Client: The target is a Death-on-curing family protein from Pasteurellaceae, possibly just one domain of it: MLYENTDNIFDIAALYAVAIAKAHAFPDGNKRTALVAMLTSLDLQGIEIEPNHGLDDTMVEVASSTIDFKQLSMHLQNLI

The starting nanobody is: QVQLVESGGGLVQPGGSLRLSCVDSRSIISRSINNWYRQAPGKERELVAALINPTYTDYADSVKGRFTISRDNAKNTVYLQMRDLKPEDTAVYYCNLLDLRDIDNRPWGQGTQVTVSS

Predicted starting complex, target first:
Amino acid sequence: MLYENTDNIFDIAALYAVAIAKAHAFPDGNKRTALVAMLTSLDLQGIEIEPNHGLDDTMVEVASSTIDFKQLSMHLQNLI
Amino acid sequence: QVQLVESGGGLVQPGGSLRLSCVDSRSIISRSINNWYRQAPGKERELVAALINPTYTDYADSVKGRFTISRDNAKNTVYLQMRDLKPEDTAVYYCNLLDLRDIDNRPWGQGTQVTVSS
Repeated sequence: MLYENTDNIFDIAALYAVAIAKAHAFPDGNKRTALVAMLTSLDLQGIEIEPNHGLDDTMVEVASSTIDFKQLSMHLQNLI
Repeated sequence: QVQLVESGGGLVQPGGSLRLSCVDSRSIISRSINNWYRQAPGKERELVAALINPTYTDYADSVKGRFTISRDNAKNTVYLQMRDLKPEDTAVYYCNLLDLRDIDNRPWGQGTQVTVSS
């Protein structure tokens, strides 16, 4: 029962960011790519978040596994 | 168990074109980041193209303008259209799907060989 809300648009956006940061999919710029993927995922759902909310520092925490996708999702929801 | 089957590789002359296909038996391409990697002999596997979401694609600098990633959700297939091929594109090409619901499970297929030689 704990896992039924995986379709939350903020959870999905956060999953993009975590997946890219952990996958090491790009030779460099993984944090920036993760950030853009997250924001464009929300933009596809009609949600715009201004890029100047300290999200670059947040992506450092994502890349280091200091925060997980649920914490990131909550953070995104608090920005709107 | 094999979840990814790449195809469409072959021998082609410089300047030629190939279209690679990747069929995934898990039917997860629409919820995944769709990637193409390549590995030349003696080198590390490198990302070539990524279809991250419907509005965001990214390419290695060495292939920008020549390669195009796409997908067909109905066919569970990811494509890599390669144009203006060069000898340095010679490699085994792999697709790999990063499932947003299961990011730790990233099996690799056998790949498809692309050889660019005159």

Where does it sit?

Consultant: On a largely nonpolar, helical face. Nanobody CDR1 and CDR3 reach the helix carrying target Y16, A19 and I20, while CDR2 lies along target T33 to L44. Target F26, in a loop, meets CDR2 and the framework. Numbering is sequential along each chain, with no antibody scheme. Every structure here, and every gain or loss in binding, is computed rather than measured.

Client: Taking the starting nanobody as the working design, where does L98V stand against it?

Consultant: Behind, by prediction. L98 in CDR3 rests on target A19, and with valine the nanobody has no reliable pose. Valine is one carbon shorter and may not reach a residue as small as alanine.

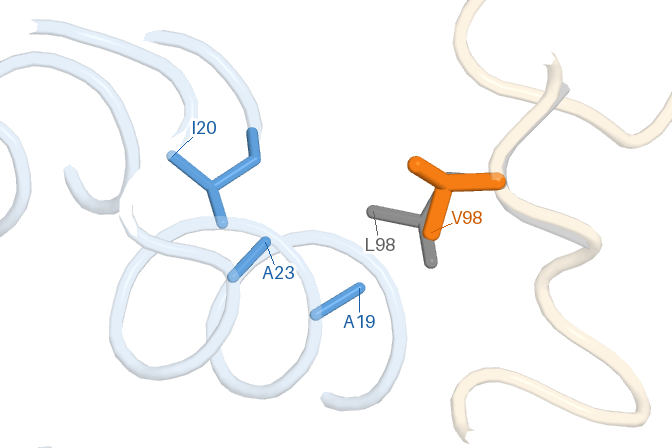
L98V near target A19, I20 and A23, with the old side chain gray, the new one orange and target residues blue. Throughout, dashed lines are the polar contacts of just the one model drawn; a bond that most other predictions lack is treated as absent in the text.

Client: Would R106T bind more weakly or more strongly?

Consultant: More weakly, the prediction says. R106 in CDR3 only grazes target A23, yet the threonine design has no dependable placement. So faint a contact doesn't explain the loss.

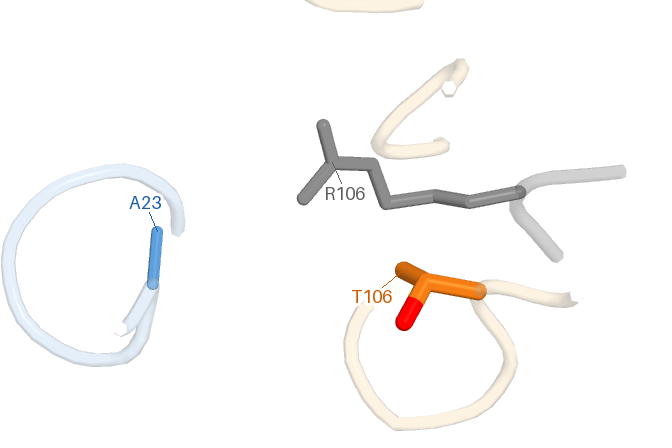
R106T beside target A23.

Client: Can I52M out-bind the working design?

Consultant: No, it is predicted to fall far short. I52 in CDR2 fits against target Y16, F26 and A37, and with methionine the pose becomes uncertain. Both are hydrophobic, so this spot probably favors a compact, branched shape over a long, flexible one.

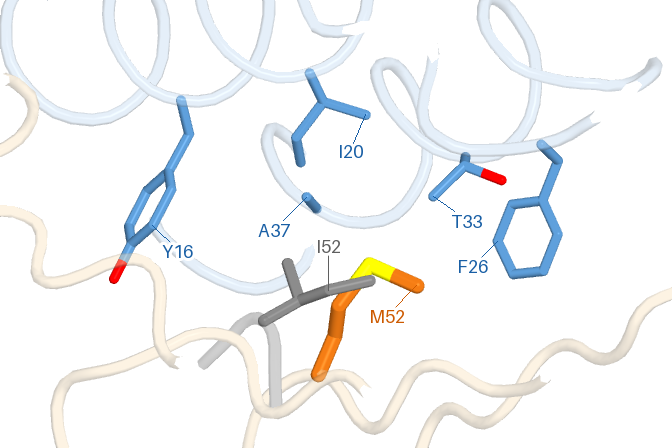
I52M among target Y16, F26 and A37.

Client: Is Y56I harmful or helpful?

Consultant: Harmful, as modelled. The ring of Y56 in CDR2 lies across target T33, V36 and A37. Isoleucine yields no convincing complex, perhaps because it cannot cover that stretch of helix as a flat ring does.

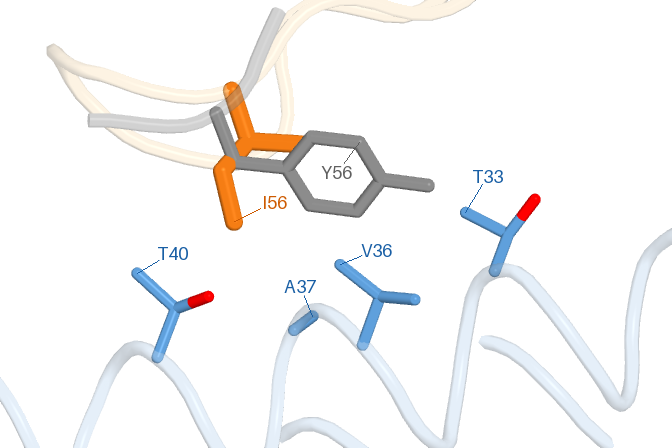
Y56I facing target T33, V36 and A37.

Client: Where does Y56D stand?

Consultant: Far behind in predicted binding, with no settled pose. Aspartate gives up the ring and brings a charge to a mostly nonpolar patch, where shedding its water is likely to be costly.

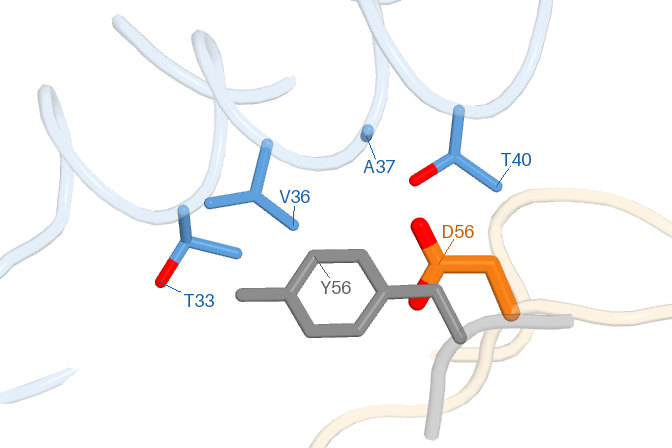
Y56D against target T33, V36 and A37.

Client: Would I33L be weaker or stronger?

Consultant: Much weaker, by prediction. I33 in CDR1 nestles against target Y16 and I20, and the leucine design cannot be placed with confidence. The two side chains are the same size, so the position of the branch seems to matter.

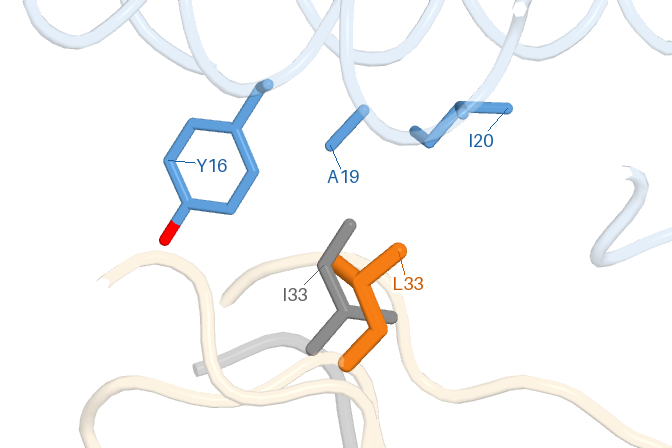
I33L next to target Y16 and I20.

Client: Can Y56G beat the working design?

Consultant: No, it is expected to fall well short, and its pose is unresolved. Glycine leaves no side chain to cover target T33, V36 and A37, and may also loosen CDR2.

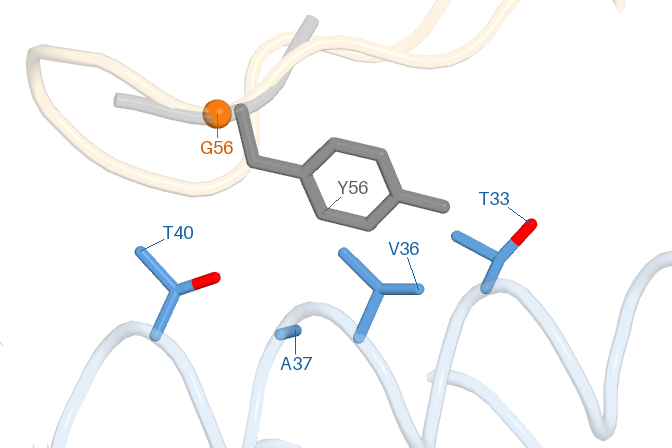
Y56G opposite target T33, V36 and A37.

Client: Does L100D harm or help?

Consultant: It does heavy harm in the predictions. L100 in CDR3 leans on target Y16, and aspartate leaves no trustworthy pose. A carboxylate is probably a poor match for that ring and its nonpolar neighbors.

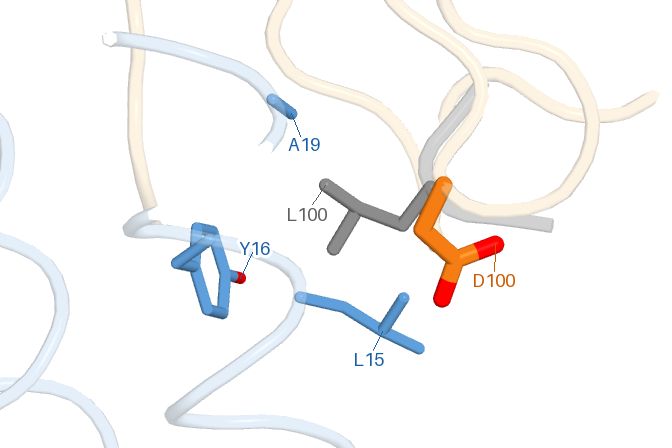
L100D laid onto the earlier design's pose, near target L15, Y16 and A19.

Client: How does L100I compare?

Consultant: It comes out ahead in predicted binding. Where leucine meets only target Y16, isoleucine meets L15, Y16 and A19, although nanobody I52 loses its own contact with Y16. Branching closer to the backbone seems to suit this part of the helix. The working design now carries L100I.

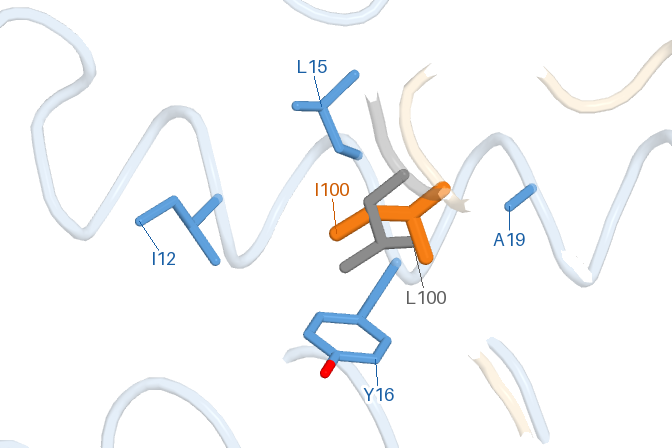
L100I against target L15, Y16 and A19.

Client: Would N53S weaken or strengthen binding?

Consultant: Weaken it, as computed. In the working design, N53 in CDR2 hydrogen-bonds to target T40 and touches L44. Serine merely brushes T40, so it is probably too short to fill the space.

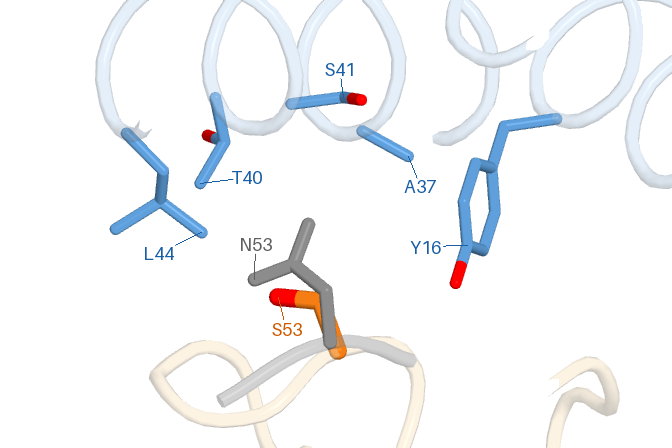
N53S near target T40 and L44.

Client: Can Y56R out-bind the working design?

Consultant: No, the prediction has it falling short. Of tyrosine's three target partners, arginine keeps only a faint touch on V36. Nanobody N53 loses its bond to target T40, and both N53 and T55 come away from target L44. Nanobody I103 picks up target K22, but the ring's apparent role in seating CDR2 goes unfilled.

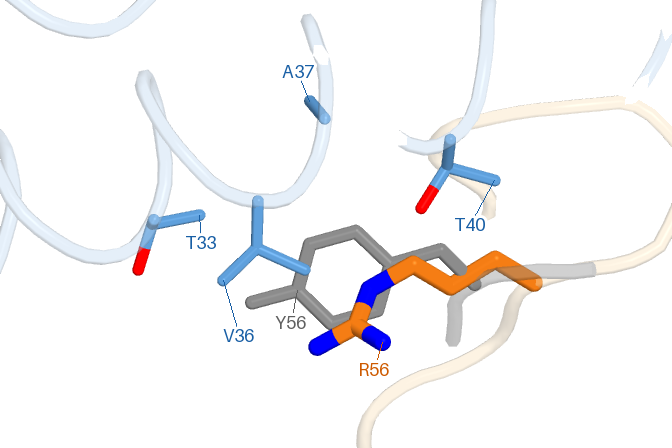
Y56R over target T33, V36, A37 and T40.

Client: Is P54L harmful or helpful?

Consultant: Harmful, by prediction. P54 in CDR2 sits on target L44, whereas leucine finds no lasting partner. Nanobody I52 gains target Y16 and I20, but N53 and T55 lose the same contacts as with Y56R. Proline's rigidity may hold this turn in shape.

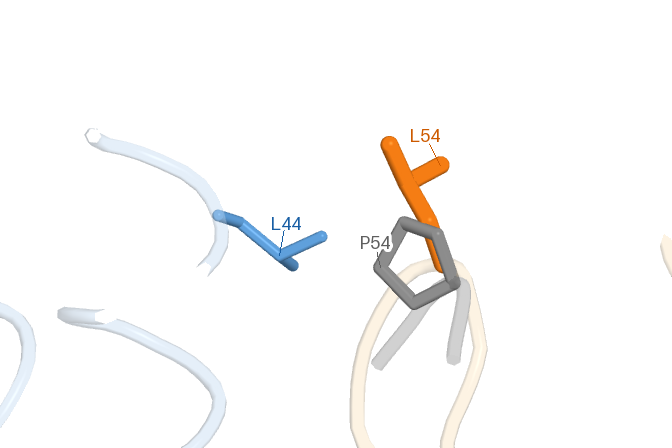
P54L beside target L44.

Client: Where does I33R stand?

Consultant: Far behind, as modelled, with no credible pose. A long, charged side chain replaces the isoleucine against target Y16 and I20. Since even leucine fares badly here, the spot appears to demand both hydrophobicity and a particular shape.

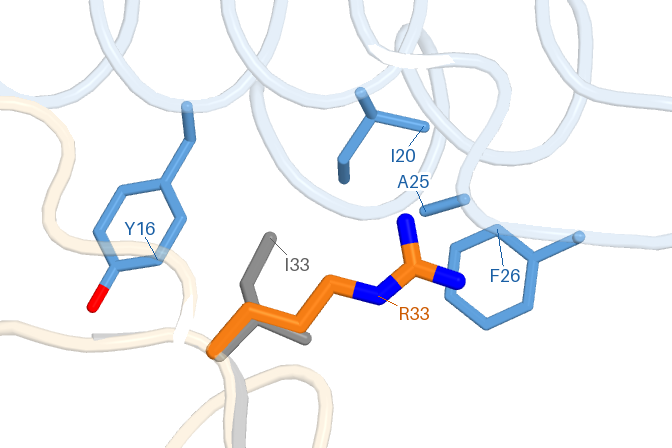
I33R laid onto the earlier design's pose, near target Y16, I20 and F26.

Client: Would N53L bind more weakly or more strongly?

Consultant: Much more strongly, the prediction says. Leucine gives up the hydrogen bond to target T40 but fits against target Y16, A37, T40, S41 and L44, bridging two helices. Taken with the serine result, this suggests that filling the hollow with nonpolar bulk is worth more than the bond. N53L joins L100I in the working design.

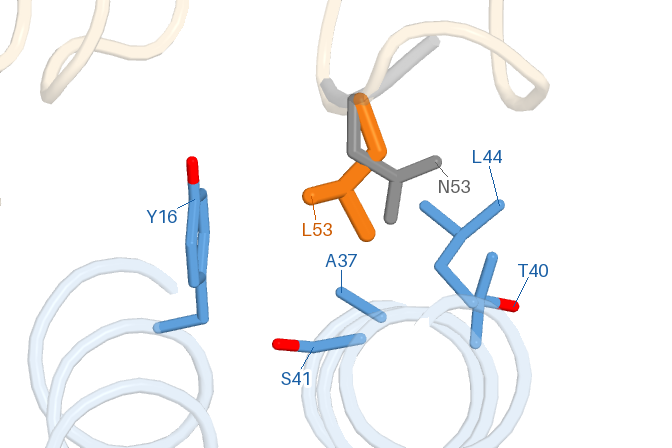
N53L among target Y16, A37, T40, S41 and L44.

Client: Can A50I beat that?

Consultant: No, it is predicted to fall far short. Position 50 in CDR2 touches target F26 either way, but the surrounding contacts shift. Nanobody I33 gains target A19, and I52 gains Y16 and I20. Meanwhile nanobody T55, Y56 and L98 lose target L44, A37 and A23, respectively. The extra bulk probably nudges the nanobody out of its seat.

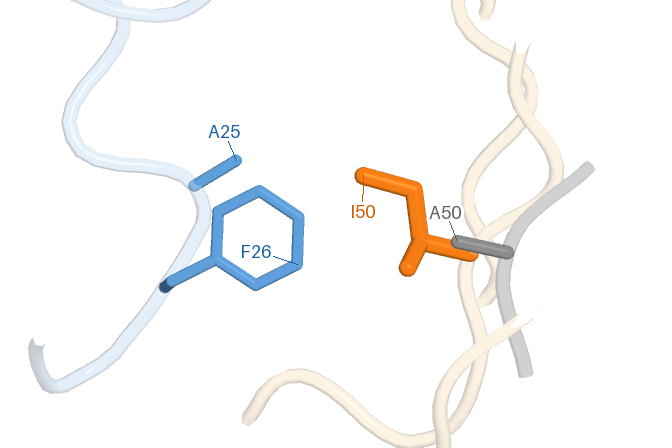
A50I beside target A25 and F26.

Client: Is I100Y/I103F harmful or helpful?

Consultant: Very harmful, as computed. In CDR3, I100 covers target L15, Y16 and A19, and I103 also rests on A19. With two aromatic rings there, no clear pose emerges. Crowding is plausible, but neither swap can be blamed individually.

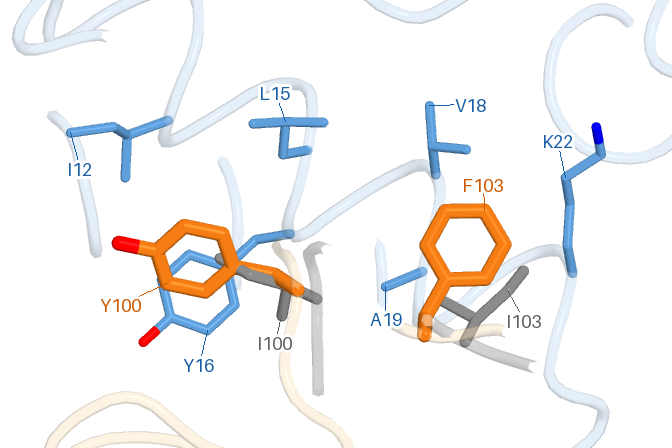
I100Y/I103F around target L15, Y16 and A19.

Client: Where does S30T/R101Y stand?

Consultant: Ahead, by prediction. Position 30 in CDR1 only skims target Y16, before and after. In CDR3, R101 has a salt bridge to target D7 and touches L15. Tyrosine drops the bridge, keeps L15 and lies along target Y3, E4, N5 and T6, with a backbone-to-backbone hydrogen bond to Y3.

Nanobody R31 also gains a hydrogen bond to target N5, D102 meets target L2, and D104 bonds to the backbone of target M1. Engaging the target's N-terminal segment probably explains the gain, though the swaps arrive together and the credit cannot be divided. Both enter the working design.

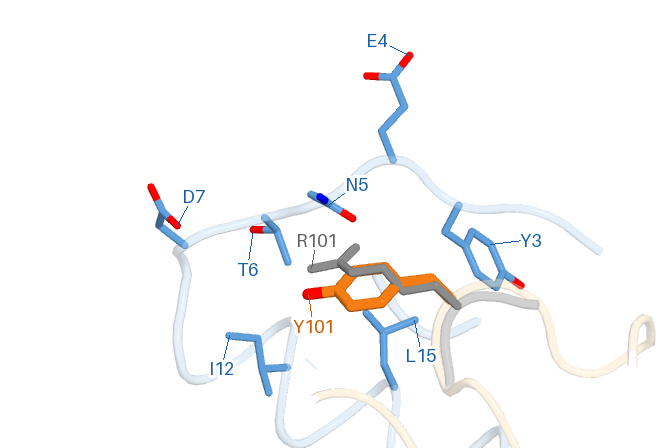
R101Y, one swap of the pair, along target Y3 to D7 and L15.

Client: Would A50K be weaker or stronger?

Consultant: Much weaker, as modelled. Lysine still touches target F26, but nanobody P54 loses target L44, and I52 gains target Y16 and I20, as it does with A50I. With a nonpolar and a charged replacement both faring so poorly, size is the likely problem.

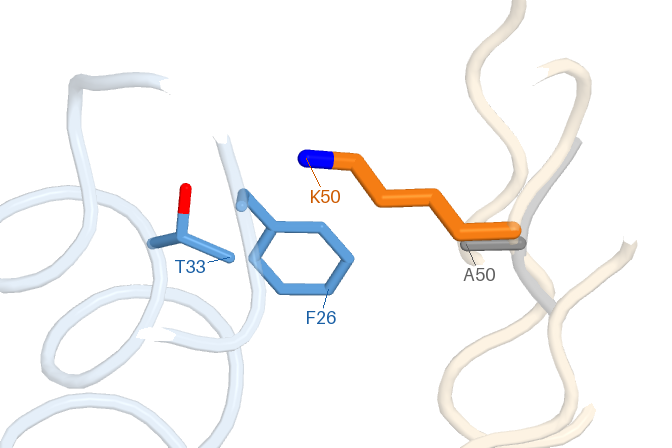
A50K near target F26 and T33.

Client: Can Y101N out-bind the working design?

Consultant: No, it is expected to fall far short. Asparagine loses the packing along target Y3 to T6 and the backbone bond to Y3, keeping just a glancing contact with L15. Any residue here has a backbone, so the ring apparently holds the two chains where that bond can form. Nanobody T30 is still present, which shows that it cannot sustain the predicted binding without Y101.

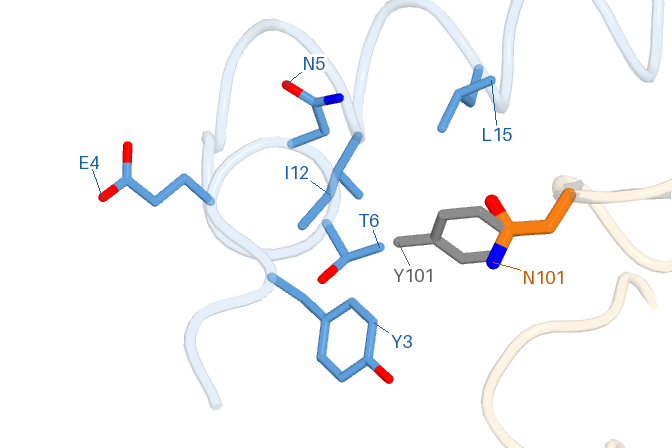
Y101N beside target Y3 to T6 and L15.

Client: Which design is best overall?

Consultant: The one carrying S30T/N53L/L100I/R101Y. Its modelled interface is confident, and it is predicted to bind far better than the start. Its sequence is: QVQLVESGGGLVQPGGSLRLSCVDSRSIITRSINNWYRQAPGKERELVAALILPTYTDYADSVKGRFTISRDNAKNTVYLQMRDLKPEDTAVYYCNLLDIYDIDNRPWGQGTQVTVSS

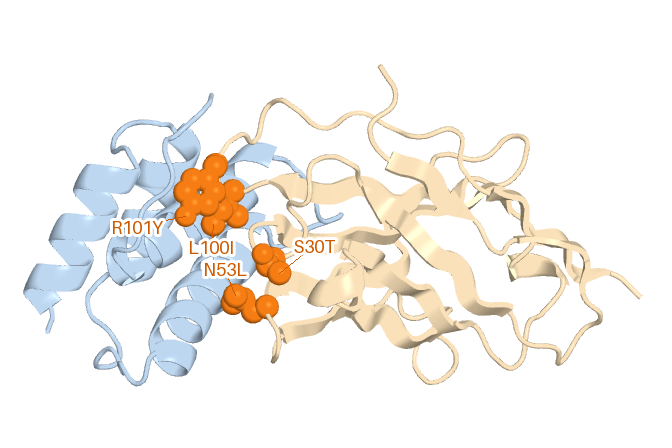
The whole final complex, with the target pale blue, the nanobody pale orange and the side chains that differ from the start as orange spheres.

Client: So what does this target want from a binder?

Consultant: The predictions favor closely fitted hydrophobic side chains on its helices. In the nanobody, that means leucine at 53 between target Y16 and the A37 to L44 stretch, isoleucine at 33 on target Y16 and I20, and isoleucine at 100 on target L15, Y16 and A19. Leucine at 98 covers target A19 and A23. Target F26 suits isoleucine at 52 and a small alanine at 50, while proline at 54 appears to keep CDR2 against target L44.

They also favor tyrosine at two broad surfaces: at 56 across target T33, V36 and A37, and at 101 along the target's N-terminal segment, where hydrogen bonds line the edge of the interface.

They disfavor charge at 33, 56 and 100, bulk at 50, paired aromatics at 100 and 103, and smaller side chains at 53, 56, 98 and 101. Even swaps between similar residues need care, since leucine and isoleucine are not interchangeable at either 33 or 100.